Biochemist: The target is a RimJ/RimL family protein N-acetyltransferase from Paenibacillus: MNLLDNNLRLRPIIMPEDVAIAIPWYLDPEVLYYSEGGESSTKYDSDRVQAMYNYLLNKAEVYIIEVDTKNGWLPIGDVSLFHESGVPIVIGNPEYRSKGIGKRVIQLIINRAKELGRKNISTNGIYTFNERSCRLFESLGFTMVERFIDDDGNECYRFNLVL

The starting binder is a nanobody: QVQLVESGGGLVQSGDSLRLSCTASGRILGEMIMGWYRQAPGKRRELVADILGDENKNYADSVKGRFTISRDNTKDTVYLQMNSLKPEDTAVYYCNAKMFRAHPKYWGKGTQVTVSS

A model of the two together, with the target as the first chain:
């Protein structure tokens, strides 16, 4: 089921067809730095992107983020709503970063979680150096409920939103 | 909680082989990416190889054709077979376990590999 906000939609992922669309997003060093950490990022190719999406589909509802253009719906990233804990989001197309799209995407996910009868949404963990992501979740009413240090020595926040 | 313990490091001559092992003291999920990283003095830690499942393997360009990663989930162990070792391979080698888009990540304490010319 598509989740829609005006010219923005979250479309359920289609496997394996969407793997090819996503590969450029996971070759972007900025994406990998903020989503996977600096030194410990895994290396992505077509097979690894496919493996990641198959993993996510076992744990989450997985959506492709699309914007409506004159040439039709353009895929620009992905977002997952984990059944347990996690709302990872990637804006893979750099032209669409820092334009408020992340906030709109997570609001659609919040609405979806309410439809599912969820009592809360938690993030898995967000590096404290990912200031953009931290501000995004705070702007939507998420609050920090845990601070921890991963084995890399990087400080992480876990955020939660009561629904 | 997963704890990772590396073994098999040591001092060898250029051209020799070593086999590193990393055993988990806890449940290893088949969905985890298991990997080997290395850090030489004064350098950043770098990926050497990782594996998802039995067959989805990545290698750093500098080790392709010489190193092989494998895993045995019945023993909760991942291996790194290092052939044709060079002095440039000298480093502390660290085992890593992680899942896609998830925390926590797990690191071992490392095992030293020293390759003399």
């Amino acid at each position: 089921m598509n989740l829609l906000d005006n010219n923005l939609r979250l479309r359920p992922i289609i496997m394996p067809e969407d793997v090819a669309i996503a590969i450029p997003w996971y070759l972007d060093p900025e994406v990998l730095y903020y989503s996977e950490g600096g030194e410990s990022s895994t290396k992505y190719d077509s097979d690894r992107v496919q493996a990641m999406y198959n993993y996510l589909l076992n744990k989450a509802e997985v959506y492709i983020i699309e914007v409506d253009t004159k040439n039709g719906w353009l895929p620009i990233g992905d977002v997952s709503l984990f059944h347990e804990s996690g709302v990872p989001i990637v804006i893979g197309n750099p032209e669409y970063r820092s334009k408020g799209i992340g906030k709109r995407v997570i609001q659609l996910i919040i609405n979806r979680a309410k439809e599912l009868g969820r009592k809360n949404i938690s993030t898995n963990g967000i590096y404290t150096f990912n200031e953009r992501s931290c501000r995004l979740f705070e702007s939507l009413g998420f609050t920090m409920v845990e601070r921890f240090i991963d084995d890399d020595g990087n400080e992480c926040y876990r955020f939660n939103l009561v629904l | 909680q997963v704890q990772l313990v590396e073994s098999g490091g040591g001092l060898v001559q250029s051209g020799d082989s070593l086999r590193l092992s990393c055993t988990a003291s806890g449940r290893i999920l088949g969905e985890m990416i298991m990997g080997w990283y290395r850090q030489a003095p004064g350098k950043r830690r770098e990926l050497v190889a990782d594996i998802l499942g039995d067959e989805n393997k990545n290698y750093a360009d500098s080790v392709k054709g010489r190193f092989t990663i494998s895993r045995d989930n019945t023993k909760d162990t991942v291996y790194l077979q290092m052939n044709s070792l060079k002095p440039e391979d000298t480093a502390v080698y660290y085992c890593n376990a992680k899942m896609f888009r998830a925390h926590p990540k797990y690191w071992g304490k490392g095992t030293q590999v020293t390759v003399s010319s």

Where does it sit?

Structural biologist: Numbering each chain sequentially, the binder's CDR3 runs from a hydrophobic patch around target Met52 and Tyr55, past Tyr127, to an acidic loop at Asp150 through Asp152. Its CDR2 faces target Arg48. All structures and binding outcomes here are predictions from modelled interfaces, not measurements.

Biochemist: What does Asp50→Asn do in the binder's CDR2?

Structural biologist: It is predicted to bind worse. Asp50 forms a salt bridge with target Arg48 and a hydrogen bond to target Thr42. Asparagine hydrogen-bonds to both but is neutral, so the missing charge pairing probably accounts for the loss.

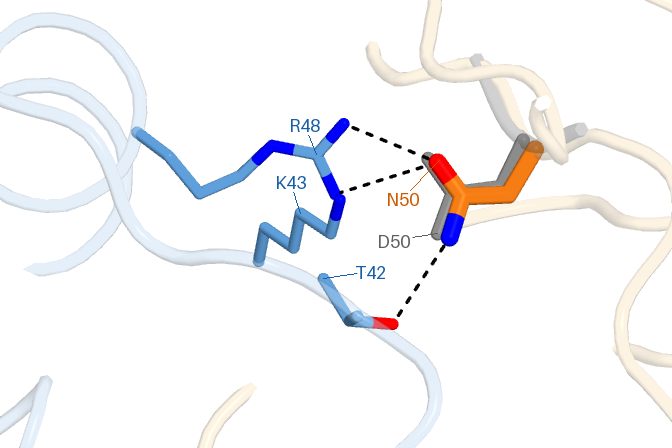
Asp50→Asn beside target Thr42, Lys43 and Arg48, with the old side chain gray, the new one orange and target residues blue. These views use one predicted model apiece and draw its polar contacts as dashes; the text counts only contacts that most of the models share.

Biochemist: And Arg101→Gly + His103→Pro, in CDR3?

Structural biologist: The calculation disfavors this mutant, and the pose shifts. Arg101 reaches across target Met52, Leu56 and Pro88, hydrogen-bonding to Tyr26 and pairing with Asp78. Glycine gives all that up, while Pro103 gains a backbone hydrogen bond to target Gly125. Losing the long side chain seems the likelier cost, though neither substitution is isolated.

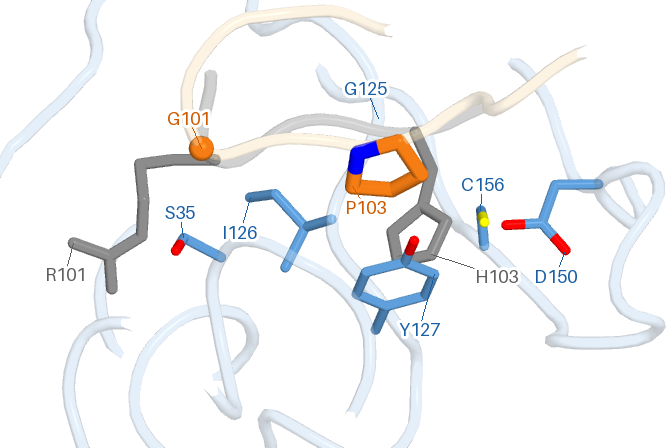
Arg101→Gly + His103→Pro near target Ser35, Gly125 and Tyr127, with the old binder laid onto the new pose.

Biochemist: What about Ile33→Pro in CDR1?

Structural biologist: The modelled interface deteriorates sharply. Ile33 only grazes target Thr42 and Arg48, and proline makes no lasting contact. Binder Glu31 and Tyr37 also lose their hold on target Tyr55 and Ser40, so Ile33 may support the surrounding binding surface.

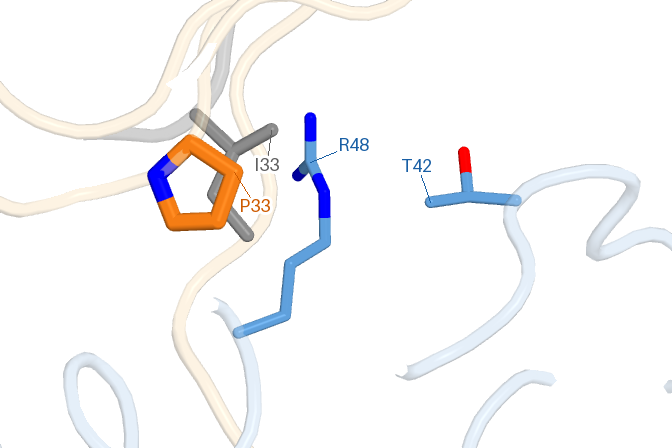
Ile33→Pro with target Thr42 and Arg48.

Biochemist: And Ile33→Glu?

Structural biologist: It is predicted to bind far worse. Glutamate gains a salt bridge to target Arg48, but binder Asp50 loses its hydrogen bond to target Thr42, and binder Tyr37 again leaves target Ser40. Both replacements suggest that isoleucine's hydrophobic shape matters more than its faint contacts imply.

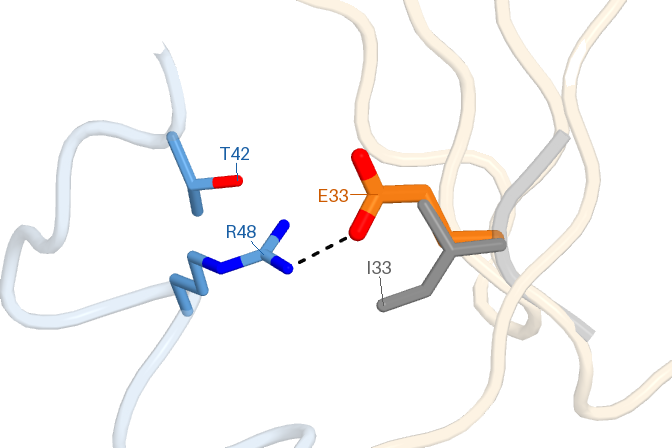
Ile33→Glu with target Thr42 and Arg48.

Biochemist: How does Asp50→Asn + Asn56→Lys fare in CDR2?

Structural biologist: It is computed to be strongly unfavorable, with no reliable pose from which to read new contacts. Both original residues engage target Arg48. Removing a negative charge and adding a positive one beside that arginine plausibly causes repulsion, and the drop exceeds that for Asp50→Asn alone.

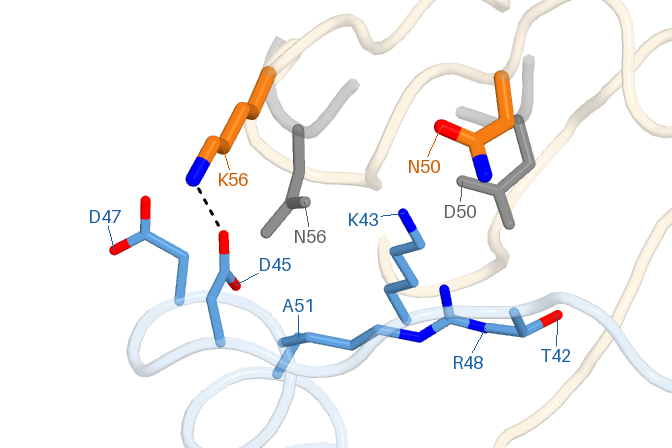
Asp50→Asn + Asn56→Lys near target Thr42, Asp45, Asp47 and Arg48.

Biochemist: What happens with Pro104→Gly in CDR3?

Structural biologist: The modelled interface improves, and this mutant becomes the baseline. Neither residue steadily touches the target, and contacts elsewhere come and go, including a new one between binder His103 and target Asn124. They offer no clear explanation, but glycine may let the loop settle into a shape proline forbids.

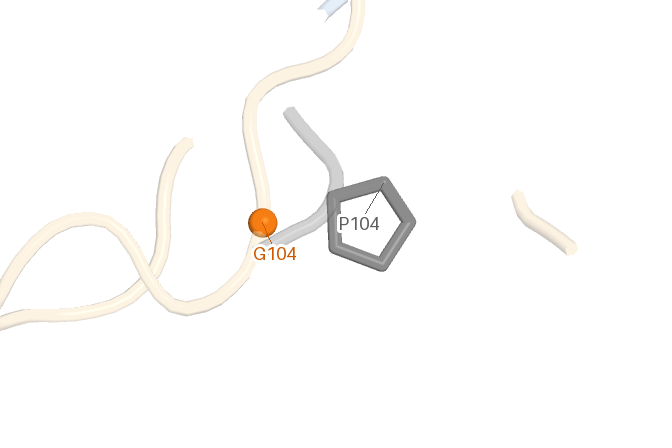
Pro104→Gly, with no target residue close enough to be drawn.

Biochemist: And next door, His103→Ala?

Structural biologist: The calculation favors it, so it joins Gly104 in the baseline. Histidine rests against target Phe82 and Asn124. Alanine instead nestles among target Gly125, Ile126, Tyr127 and Cys156, with a backbone-to-backbone hydrogen bond to Gly125. A compact side chain probably lets the main chain approach, as Pro103 also does. Binder Gln1 and Arg27 pick up target Glu146 too.

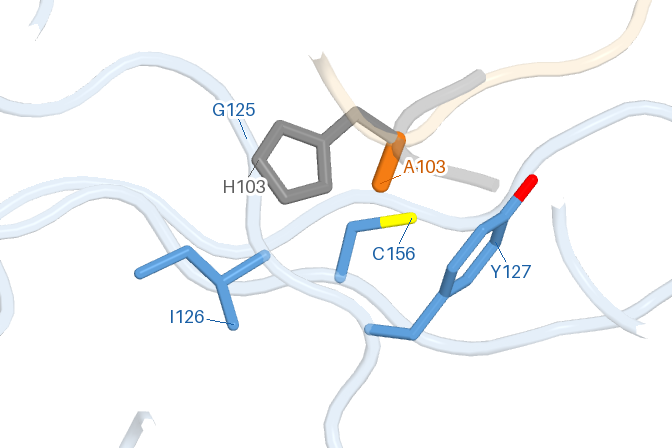
His103→Ala among target Gly125, Ile126, Tyr127 and Cys156, with the old binder laid onto the new pose.

Biochemist: Further along CDR3, what of Lys105→Ala + Tyr106→Trp?

Structural biologist: This pair is predicted to bind worse. Alanine keeps the backbone bonds to target Asp150 and Asp151, but loses lysine's contact with Asp152 and its hydrogen bonds to the Glu36, Gly37 and Glu39 backbone. Trp106 trades target Asp150 for Phe148, which binder Gln1 leaves. Either substitution could be responsible.

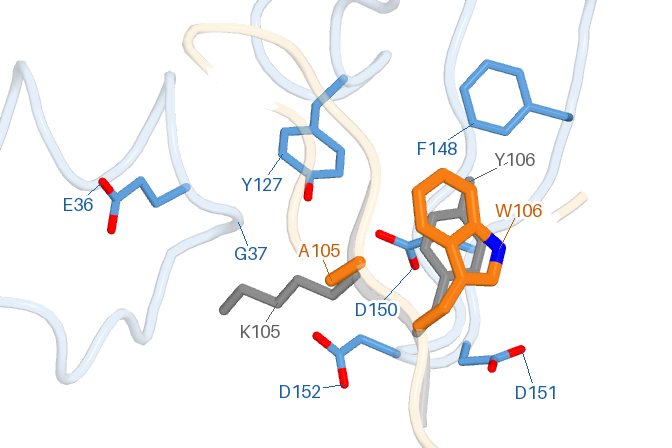
Lys105→Ala + Tyr106→Trp near target Glu36, Phe148 and Asp150 through Asp152.

Biochemist: What does Arg101→Lys do?

Structural biologist: Predicted binding is about the same, so the baseline keeps arginine. Lysine retains the hydrogen bond to target Tyr26 and lies against Leu56 and Pro88, without the Asp78 salt bridge or the Met52 contact. A long chain with a hydrogen-bonding tip appears to be enough.

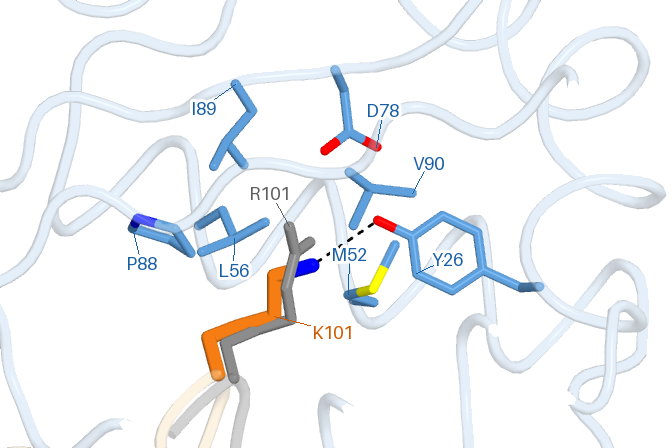
Arg101→Lys among target Tyr26, Met52, Leu56, Asp78 and Pro88.

Biochemist: And Tyr106→Phe?

Structural biologist: The calculation is essentially indifferent, and tyrosine stays. Phenylalanine still lies against target Asp150 and Asp151 and also reaches Phe148. The ring seems to do the work, with the hydroxyl dispensable.

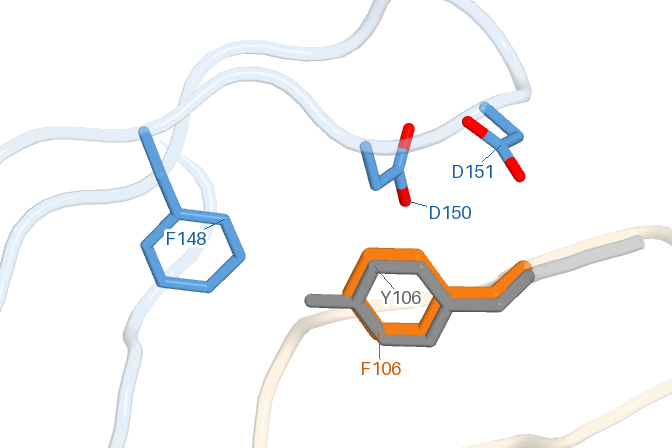
Tyr106→Phe beside target Phe148, Asp150 and Asp151.

Biochemist: How about Leu29→Tyr + Gly104→Trp, in CDR1 and CDR3?

Structural biologist: The calculation strongly disfavors them. Neither new ring finds a steady partner. In the baseline, Leu29 only brushes the target, but the Gly104 backbone now hydrogen-bonds to target Tyr127. That bond disappears, as do the contacts of binder Gln1 and Arg27 with target Glu146. Tryptophan may crowd the loop, though Tyr29 could contribute.

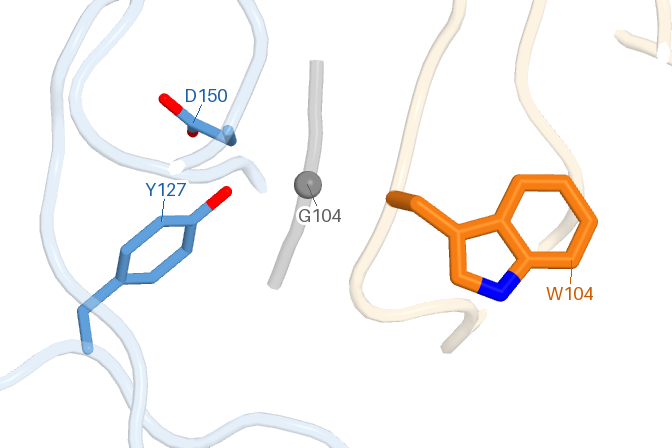
Gly104→Trp near target Tyr127 and Asp150.

Biochemist: What about Ile51→Phe in CDR2?

Structural biologist: The modelled interface holds about level, and the substitution is not kept. Isoleucine scarcely reaches target Arg48, and phenylalanine has no consistent target contact, so the added bulk apparently contributes nothing to the interface.

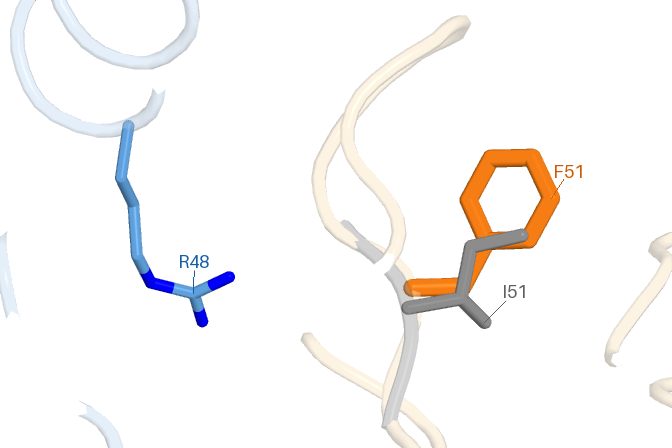
Ile51→Phe with target Arg48.

Biochemist: And Leu29→Ala + Lys98→Arg, in CDR1 and CDR3?

Structural biologist: Together they are computed to be roughly neutral, leaving the baseline unchanged. Position 29 remains marginal. Arg98 keeps lysine's hydrogen bond to target Thr42 and adds a salt bridge to Glu36, but also sits near the positive Arg48. Attraction and repulsion may cancel.

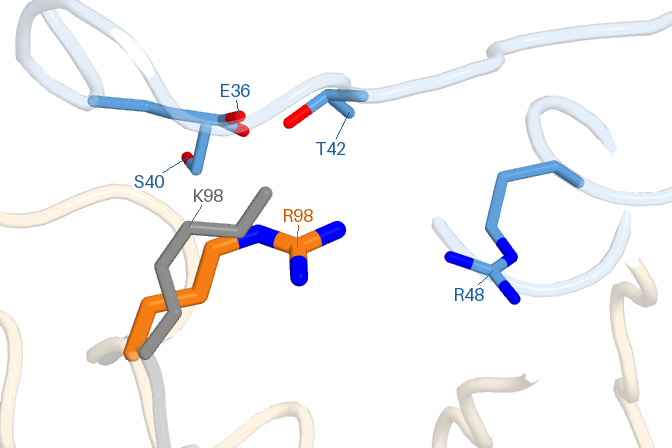
Lys98→Arg among target Glu36, Ser40, Thr42 and Arg48.

Biochemist: What does Tyr106→Leu give?

Structural biologist: A mutant predicted to bind worse. Leucine leaves target Asp150 and only skims Asp151, while binder Gln1 and Arg27 lose their contacts around target Glu146 and Phe148. Given that phenylalanine is tolerated, a flat ring seems to cover this surface better than a branched chain.

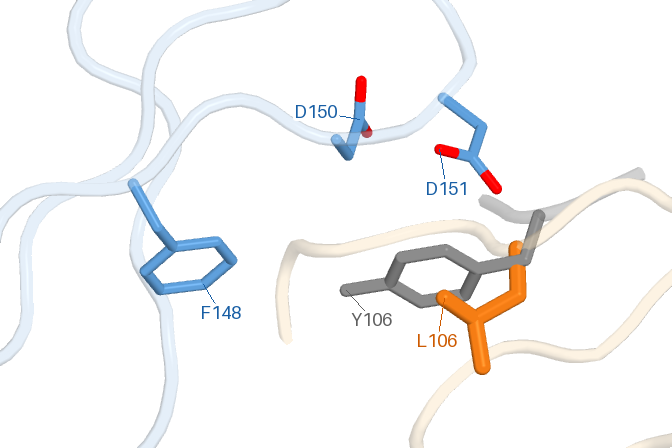
Tyr106→Leu beside target Phe148, Asp150 and Asp151.

Biochemist: And Lys57→Phe in CDR2?

Structural biologist: The prediction hardly moves, so lysine remains. It has only a glancing contact with target Arg48, and phenylalanine has no stable one. Nearby binder Leu47, Leu52 and Asn56 lose some packing, at no evident cost.

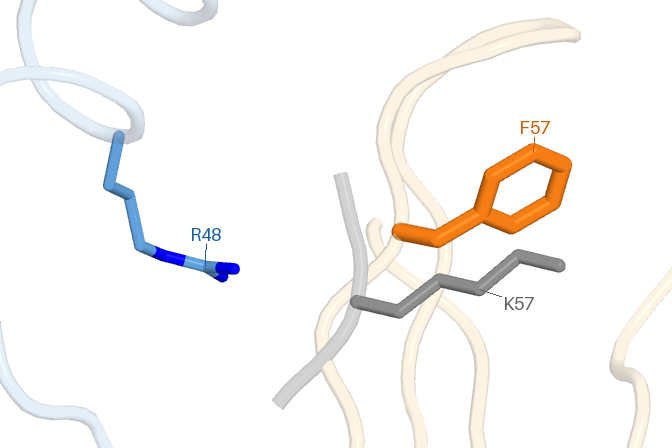
Lys57→Phe with target Arg48.

Biochemist: How does Gly104→Lys + Tyr106→Phe compare?

Structural biologist: The modelled interface deteriorates. Lys104 loses the backbone bond to target Tyr127 and finds no replacement, while Phe106 all but leaves the target's acidic loop. Since Tyr106→Phe alone is neutral, lysine is the likely cause, perhaps by displacing this stretch of CDR3.

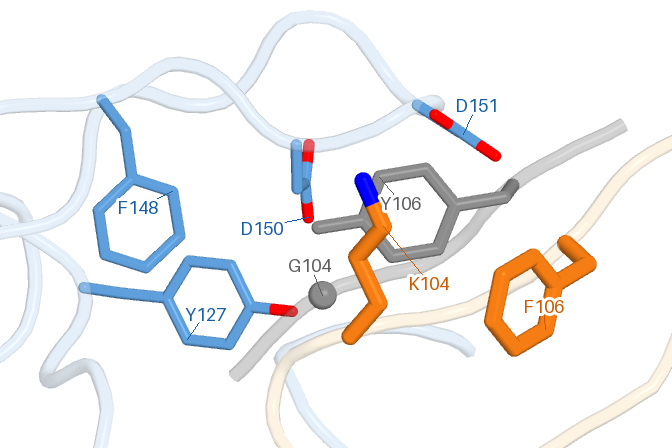
Gly104→Lys + Tyr106→Phe near target Tyr127, Phe148, Asp150 and Asp151.

Biochemist: And Gly104→Ala?

Structural biologist: It is computed to be unfavorable. Alanine keeps the bond to target Tyr127 and even touches Phe148, but binder Arg101 loses contact with target Met52, and binder Tyr106 with target Asp150. Even a methyl group may disturb the loop, consistent with proline, tryptophan and lysine all doing worse here than glycine.

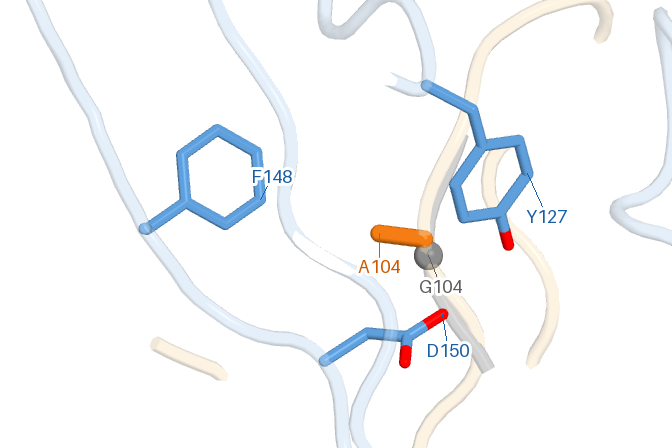
Gly104→Ala beside target Tyr127, Phe148 and Asp150.

Biochemist: What about Asn58→Lys + Lys105→Asn, in CDR2 and CDR3?

Structural biologist: This mutant is predicted to bind better and becomes the baseline. Where Asn58 has little contact, lysine forms a salt bridge with target Asp45 and lies along Arg48. Asn105 gives up the bonds to the target backbone around Glu36, but keeps those to Asp150 and Asp151 and adds a hydrogen bond to Asp152, which Ala105 does not reach. Either substitution, or both, could supply the gain.

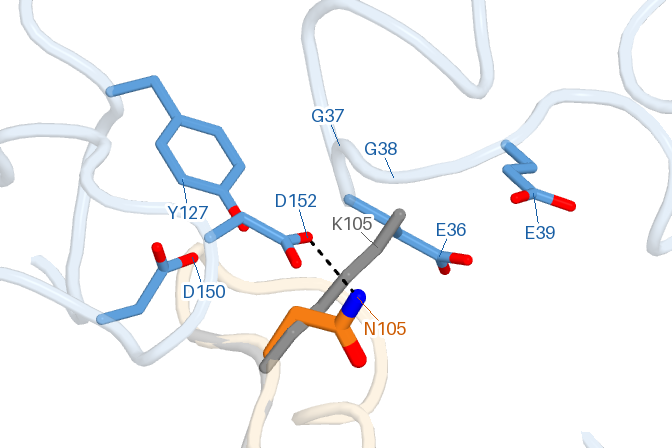
Lys105→Asn near target Glu36, Tyr127, Asp150 and Asp152.

Biochemist: Which design comes out best overall?

Structural biologist: The one carrying Asn58→Lys + His103→Ala + Pro104→Gly + Lys105→Asn. It is predicted to bind far better than the starting nanobody, with a confidently modelled interface.

Its sequence is: QVQLVESGGGLVQSGDSLRLSCTASGRILGEMIMGWYRQAPGKRRELVADILGDENKKYADSVKGRFTISRDNTKDTVYLQMNSLKPEDTAVYYCNAKMFRAAGNYWGKGTQVTVSS

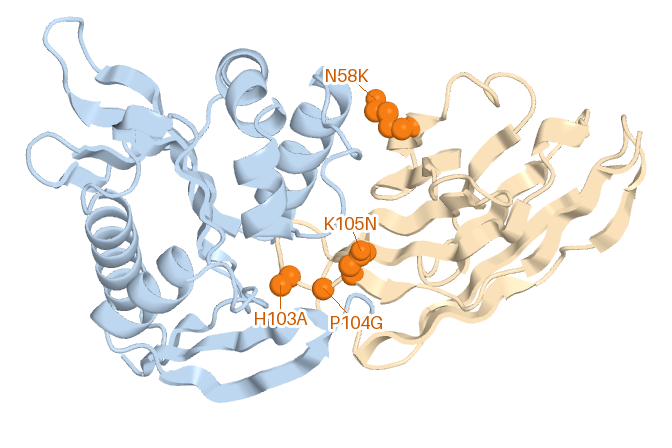
The whole final complex, with the target pale blue, the binder pale orange and the side chains that differ from the start as orange spheres.

Biochemist: So what does this target want from a binder?

Structural biologist: The predictions favor a CDR3 whose backbone fits closely against target Gly125 through Tyr127, with a small residue at binder position 103 and glycine at 104. Binder Phe100 covers target Tyr44, Met52 and Tyr55, although it is never varied, and a long arginine or lysine at 101 reaches toward target Tyr26. The target's acidic loop suits backbone hydrogen bonds and a tyrosine or phenylalanine ring at binder position 106. Asparagine at 105 is favored together with lysine at 58, which pairs with target Asp45. Around target Arg48, the calculation prefers binder Asp50, Asn56 and Ile33.

It disfavors any side chain tried at binder position 104, proline or glutamate at 33, leucine at 106 and neutralizing Asp50, especially with lysine at 56. Added aromatic bulk at 51 or 57 brings no predicted gain, and a new salt bridge seems to help only if the surrounding fit survives.